Antibody Fv designs against the Link domain of hyaluronan and proteoglycan link protein 2

Target, the Link domain of human hyaluronan and proteoglycan link protein 2: VVFPYQPSRGRYQFNYYEAKQACEEQDGRLATYSQLYQAWTEGLDWCNAGWLLEGSVRYPVLTARAPCGGRGRPGIRSYGPRDRMRDRYDAFCFT

Starting Fv: VH: QITLKESGPTLVKPTQTLTLTCTVSGFSLTKSVIHWIRQPPGKALEWLGVIIFNGLTYYNAAFMSRLTITKDNSKNQVVLTMNNMDPVDTATYYCARTSNYSNALGYWGQGTLVTVSS VL: DIQMTQSPSSLSASVGDRVTITCKASQDVSIELAWYQQKPGKAPKLLIYDASNRATGVPDRFSGSGYGTDFTFTISSLQPEDIATYFCQQDASDTPTFGQGTKLEIK

Structure prediction before any mutation:
């Protein structure tokens, strides 16, 4: 099961290594793109960008809406910059 | 092995309707995003439209009045229908699937040349 | 629509040369930019996705960089089999659009 994860203090708090550790603390691991894609085909729709295991940063959109970038087509959108040490996002975790 | 193959007529008269079939293998259309793209001889690729895993379609505005994309998940087929063909629509037509890593088009059919002339 | 403009439209280079092709988007596409190779009579082949990531099986001599509107594709050491036309493509908007292509020849 893929789920978006952020700390209670708010969104976009993890660099890559912190996101990886956070998923491990939830008894999981960072999701791969393939796992996120599968979840997206099953209905996952989330407005915040999160780290994946491969080091990419993405968010899955099924229904375009203003808070989610407002794009008309569904897609798993890429986001940057994505320096593993400096840039901070949420995480997508897999259990 | 993931494959896509376009089939249909190679010659169409002006005003006729073009129907092309993309037959896929090695993956399920219920979990896939399939695009149609064309390339007029010697010119840039033009995106025509896309059908996503749940059957929703999105079309290039330039073609949407005469373009329909449908699919049959059980037959592994995606069908492009384009009405009112004109000689300027002469092109190689491709179907393509997104890669396993991104929205980029990682898997392409071989393409089929469609010539529109009297 | 977002217009993708490539430079140069054609170029000729020797085996071993470093080749650079640029692509400029009329609007911000973030990193949603791919590069394709197309040989005569063949379908395009994906080389680079998300501006800078090599697709599976693509040799290390191919690379990409950029963010926003300005993108660069590089072949670090041109090989004879690299004769082809190269295209960029954005997928940031509802209608993906392609550059006009750069025809690469070996002199």
């Amino acid at each position: 099961v893929v789920f978006p994860y952020q700390p209670s203090r708010g969104r976009y708090q993890f660099n890559y290594y912190e996101a990886k550790q956070a998923c491990e603390e939830q008894d999981g691991r960072l999701a791969t793109y393939s796992q996120l894609y599968q979840a997206w085909t099953e209905g996952l729709d989330w407005c915040n960008a999160g780290w994946l295991l491969e080091g990419s940063v993405r968010y899955p959109v099924l229904t375009a809406r203003a808070p989610c970038g407002g794009r008309g087509r569904p897609g798993i959108r890429s986001y940057g910059p994505r320096d593993r040490m400096r840039d901070r996002y949420d995480a997508f975790c897999f259990t | 092995q993931i494959t896509l193959k376009e089939s249909g007529p190679t010659l169409v008269k002006p005003t006729q309707t073009l129907t092309l079939t993309c037959t896929v293998s090695g993956f399920s259309l219920t979990k896939s995003v399939i695009h149609w793209i064309r390339q007029p001889p010697g010119k840039a690729l033009e995106w025509l439209g896309v059908i996503i895993f749940n059957g929703l379609t999105y079309y290039n505005a330039a073609f949407m009045s005469r373009l329909t994309i449908t699919k049959d998940n059980s037959k592994n087929q995606v069908v492009l229908t384009m009405n009112n063909m004109d000689p300027v629509d002469t092109a190689t037509y491709y179907c393509a699937r997104t890669s396993n890593y991104s929205n980029a088009l990682g898997y392409w059919g071989q393409g089929t040349l469609v010539t529109v002339s009297s | 629509d977002i217009q993708m403009t490539q430079s140069p439209s054609s170029l000729s280079a020797s085996v071993g040369d470093r080749v650079t092709i640029t692509c400029k988007a009329s609007q911000d596409v973030s990193i949603e930019l791919a590069w394709y190779q197309q040989k005569p009579g063949k379908a395009p082949k994906l080389l680079i996705y998300d501006a800078s990531n090599r697709a599976t099986g693509v040799p290390d001599r191919f690379s990409g960089s950029g963010y926003g509107t300005d993108f660069t594709f590089t072949i670090s050491s041109l090989q004879p089999e690299d004769i082809a036309t190269y295209f960029c493509q954005q997928d940031a908007s509802d209608t993906p659009t392609f550059g006009q292509g750069t025809k690469l020849e070996i002199k």

Binder residues are marked HC (heavy chain) or LC (light chain), and unmarked residues belong to the target. Numbering is sequential along each chain and follows no antibody scheme.

One side of the site is a helical patch around Y37, W40 and T41, with L62 alongside, facing HC K31, HC V33 and HC F53. The other is an arginine-rich stretch of loop and strand from R71 to R82, together with R58, facing mainly the light chain and CDR-H3. All structures and outcomes here are computed predictions, and none has been checked by experiment.

Design 1. HC Y101→G + LC I31→Y + LC E32→M + LC D94→N is predicted to bind far more loosely than the starting Fv, the first incumbent. HC G101 loses the backbone hydrogen bond to R58, LC M32 loses the salt bridge to R77, and LC N94 holds G72 but releases R73. LC Y31 adds hydrogen bonds to R58 and S78 and lies along S78 to P81. Removing acids from a basic surface and loosening CDR-H3 with glycine are both plausible costs, but no single mutation can be blamed. None is kept.

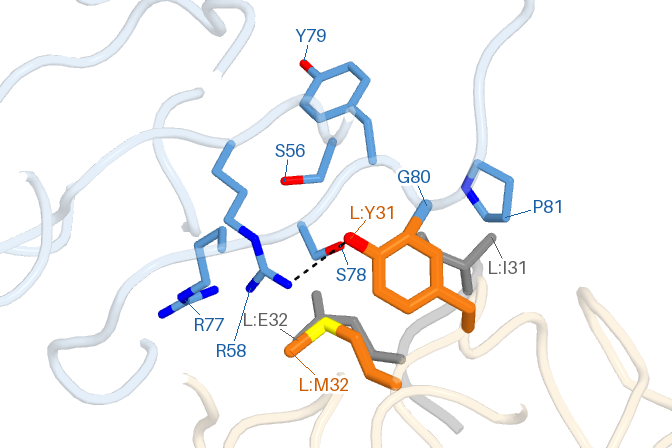
LC I31→Y + LC E32→M near R58, R77 and S78 to P81, with old side chains gray, new ones orange and target residues blue. Throughout, dashed lines are the polar contacts of just the one model drawn; the text counts only contacts that most of the models share.

Design 2. HC N100→W likely makes the binder neither tighter nor looser than the incumbent. The CDR-H3 asparagine only grazes Y33, and the much larger tryptophan only grazes Y33 and S34, so its ring apparently finds nothing to bury. HC W47 and LC P96 lose contact with R73. The incumbent stays.

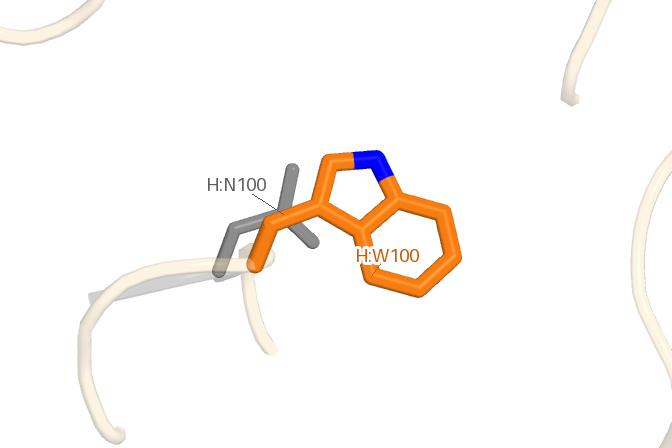
HC N100→W, with no target residue near enough to be drawn.

Design 3. For LC S93→E, the computed binding result is parity with the incumbent. This CDR-L3 position gives up a backbone hydrogen bond to R73, and the glutamate brushes R73 and R77 without forming a salt bridge. Negative charge that is merely near arginines seems to add little. The mutation is dropped.

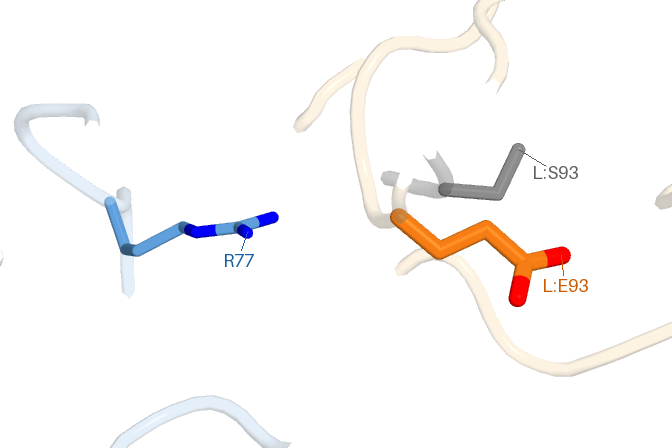
LC S93→E beside target R77.

Design 4. With LC D91→Q, the Fv is predicted to bind much like the incumbent. The CDR-L3 aspartate has a salt bridge to R73 and a backbone hydrogen bond to R77, whereas glutamine hardly reaches R73. LC D94 picks up a salt bridge to R71, which may compensate. The aspartate stays.

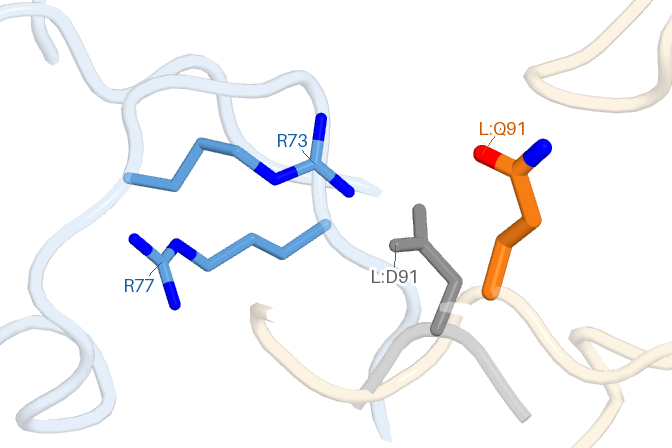
LC D91→Q with target R73 and R77.

Design 5. HC F53→Y is expected to leave binding about as tight as the incumbent's. Both rings rest against W40, T41 and L62 from CDR-H2, and tyrosine adds a hydrogen bond to the W40 backbone. That bond may only repay the cost of taking a hydroxyl out of water. The mutation is not kept.

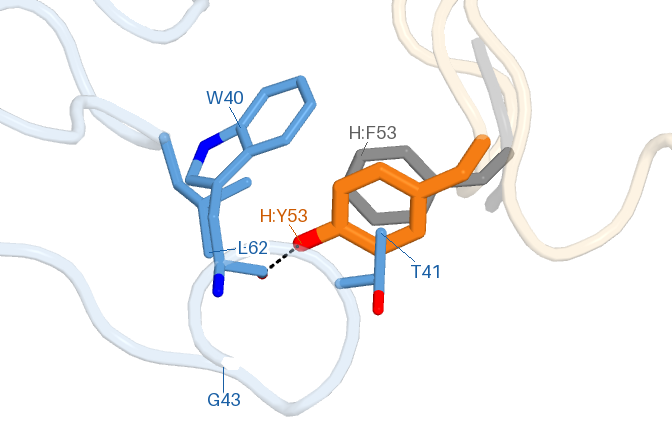
HC F53→Y among target W40, T41, G43 and L62.

Design 6. For HC N100→S, modelled binding comes out level with the incumbent, which stays. Serine, like tryptophan, only skims Y33 and S34. With small and large side chains faring alike, this position appears to lie at the edge of the interface.

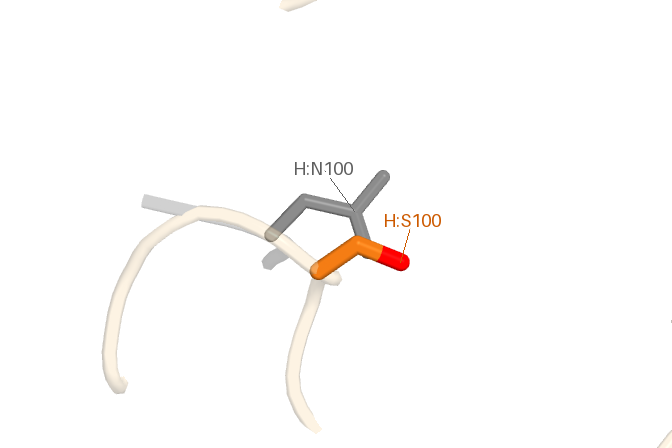
HC N100→S, with no target residue within drawing distance.

Design 7. LC E32→Q is predicted to bind about as well as the incumbent. The neutral amide in CDR-L1 loses the R77 salt bridge and the S78 contact, and only grazes R71. New contacts from LC I31 to G80 and P81, and from the LC D91 backbone to R71, may offset this. The glutamate stays.

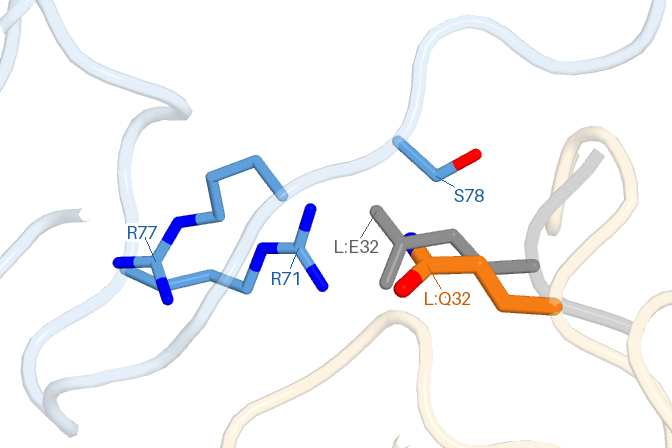
LC E32→Q with target R71, R77 and S78.

Design 8. HC F53→L likely makes a looser binder than the incumbent, according to the prediction. Leucine still meets W40 and T41 but no longer reaches L62, and contacts with R73, S78 and G80 lapse elsewhere. A branched side chain may cover this patch less well than a flat ring. The mutation is dropped.

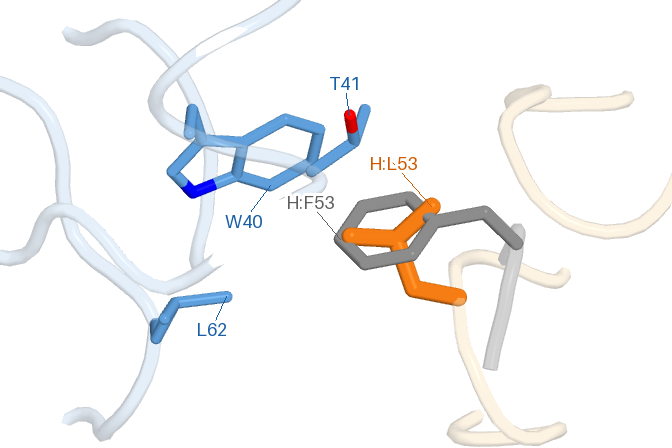
HC F53→L against target W40, T41 and L62.

Design 9. For HC S102→V, the computed result is a loss of binding relative to the incumbent. The CDR-H3 serine lightly touches Y33 and R58, and valine lightly touches Y37. Around it, Y37 trades its hydrogen bond with the HC K31 backbone for one with HC T98. The direct contacts do not explain the loss, though a β-branched residue may disturb the loop. Serine stays.

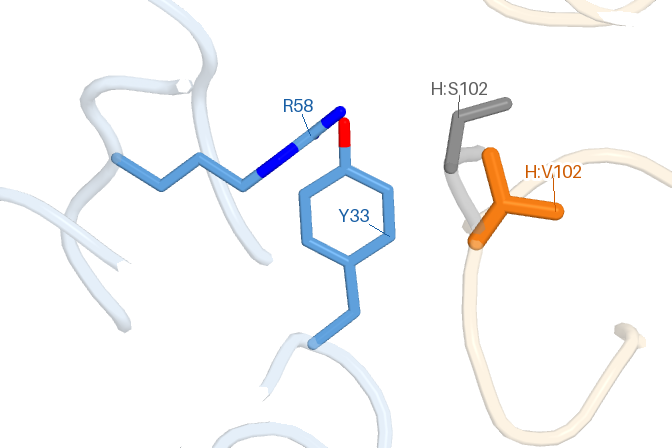
HC S102→V near target Y33 and R58.

Design 10. With LC A92→Y, the Fv is predicted to bind slightly more tightly. Alanine has no consistent contact with the target, while tyrosine lies against R71 and makes a backbone hydrogen bond to it. An aromatic ring suits the long, flat-ended arginine side chain, which probably accounts for the small gain. This design becomes the incumbent.

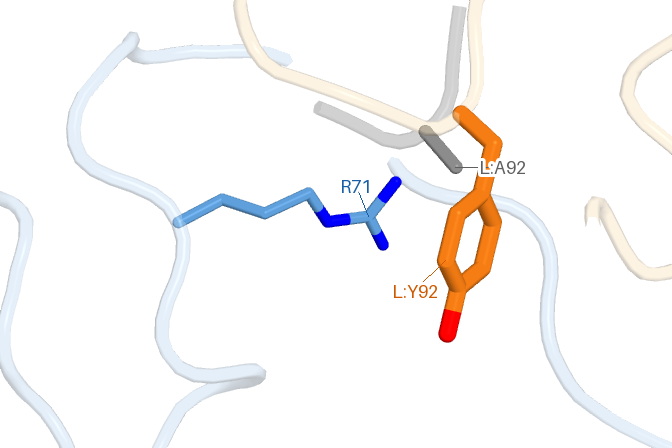
LC A92→Y beside target R71.

Design 11. LC E32→Q, now alongside LC Y92, is expected to make a looser binder than the incumbent. In this background the glutamate forms a salt bridge with R71, touches S78 and hydrogen bonds to its backbone. Glutamine has only a hydrogen bond to R71. The same mutation is neutral in design 7, so the worth of this charge seems to depend on its neighbours. The glutamate stays.

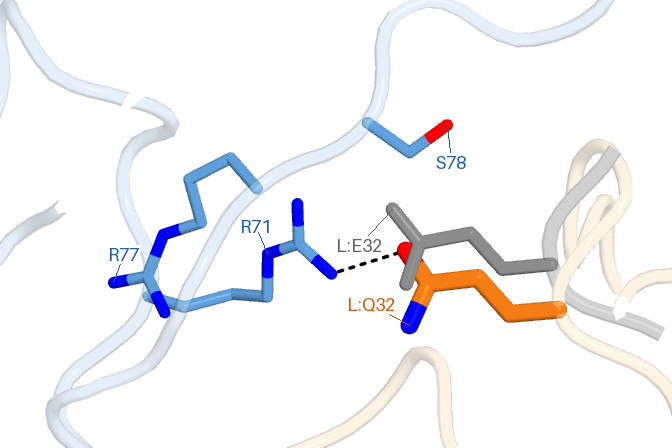
LC E32→Q near target R71, R77 and S78.

Design 12. For HC V33→I, modelled binding shows a slight gain over the incumbent. Valine in CDR-H1 sits against W40, and isoleucine reaches Y37 as well, although HC K31 loses contact with Q38. The extra carbon probably fills space beside these aromatic residues. The mutation joins LC A92→Y in the new incumbent.

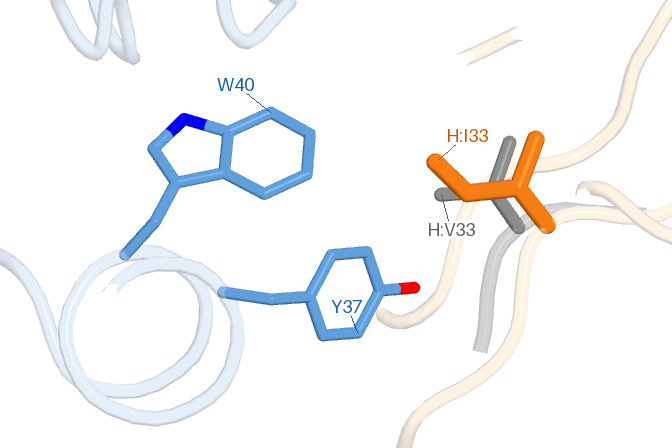
HC V33→I against target Y37 and W40.

Design 13. HC F53→H is predicted to bind just like the incumbent. Histidine keeps W40 and T41 and lets go of L62, as leucine does in design 8, yet without the penalty. This suggests that a flat ring matters more than reaching L62, although the backgrounds differ. The incumbent stays.

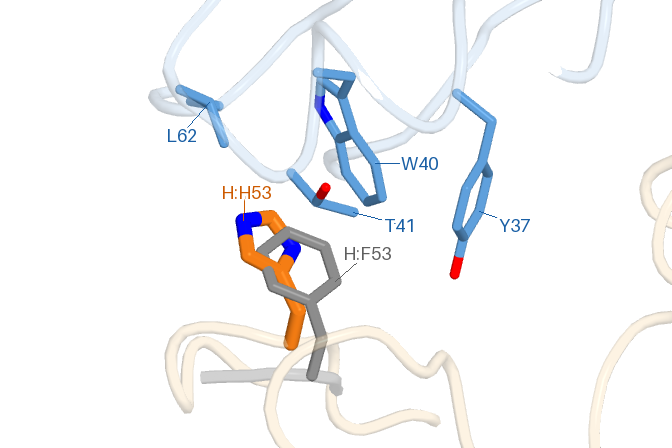
HC F53→H among target Y37, W40, T41 and L62.

Design 14. LC S30→D is expected to make the binder neither tighter nor looser. The CDR-L1 serine has no lasting contact, whereas aspartate touches Y79 and hydrogen bonds to the G80 backbone. It finds no positive partner, and LC I31 loses R82, so the changes may cancel. The mutation is not kept.

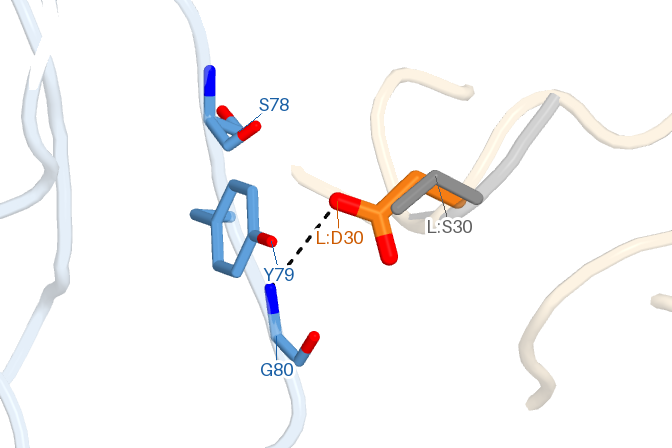
LC S30→D beside target S78, Y79 and G80.

Design 15. For HC F53→L + HC N103→D + LC D94→Y + LC P96→I, the computed result is a binding gain over the incumbent. HC D103 keeps the hydrogen bond to the I76 backbone and adds a salt bridge to R71. LC Y94 loses the aspartate's hydrogen bonds to the G72 and R73 backbone, but still covers R71 to R73 and pairs backbone to backbone with R71. LC I96 settles against R73, which proline only grazes, and LC E32 switches from R71 to R77. HC L53 again loses L62. Since that mutation is unfavourable alone in design 8, the gain plausibly comes from the arginine loop, but the contributions are not separated. All four are kept.

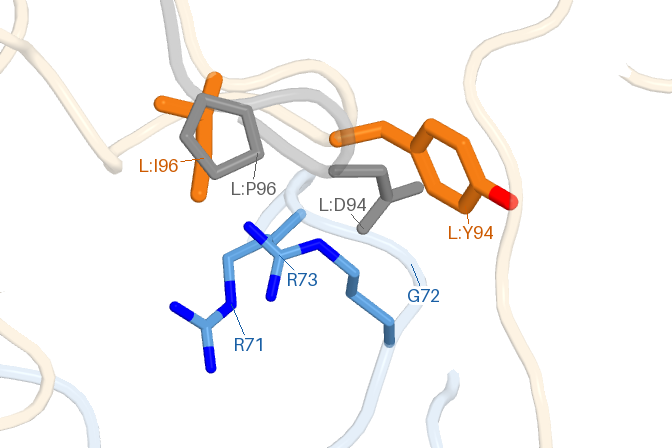
LC D94→Y + LC P96→I with target R71, G72 and R73.

Design 15 is the best overall, with a confidently modelled interface and predicted binding far better than that of the start. It carries HC V33→I + HC F53→L + HC N103→D + LC A92→Y + LC D94→Y + LC P96→I.

Final Fv: VH: QITLKESGPTLVKPTQTLTLTCTVSGFSLTKSIIHWIRQPPGKALEWLGVIILNGLTYYNAAFMSRLTITKDNSKNQVVLTMNNMDPVDTATYYCARTSNYSDALGYWGQGTLVTVSS VL: DIQMTQSPSSLSASVGDRVTITCKASQDVSIELAWYQQKPGKAPKLLIYDASNRATGVPDRFSGSGYGTDFTFTISSLQPEDIATYFCQQDYSYTITFGQGTKLEIK

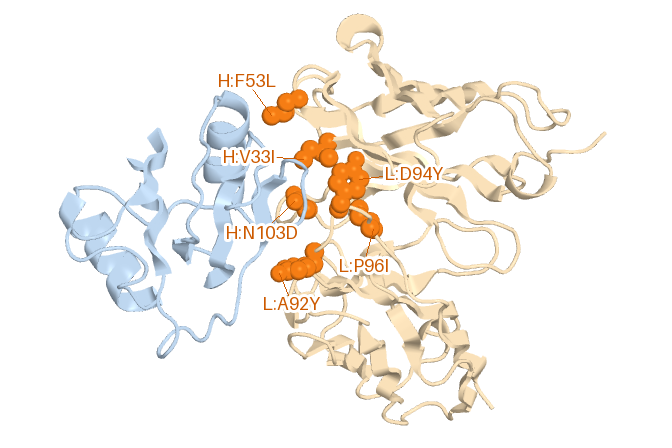
The whole final complex, with the target pale blue, the binder pale orange and side chains that differ from the start as orange spheres.

On the basic side of this target, the predictions favor acids placed to pair directly with arginines: HC D103 with R71, LC D91 with R71 and R73, LC E32 with R77, and LC D50 with R58 and R82. Of these, LC D50 is never varied, and LC D91 tolerates glutamine in the starting background. They also favor bulky side chains around R71 to P74, with tyrosine at LC 92 and, as part of a combination, tyrosine at LC 94 and isoleucine at LC 96.

On the helical side they favor hydrophobic cover for W40 and T41. Isoleucine slightly outdoes valine at HC 33, and at HC 53 a ring is the safer single choice, although the best design carries leucine.

The predictions argue against valine at HC 102, against neutralising LC E32 once LC Y92 is present, and against combining the loss of light chain acids with glycine at HC 101. They show no benefit from resizing HC 100 or from adding unpaired acids at LC 30 or LC 93.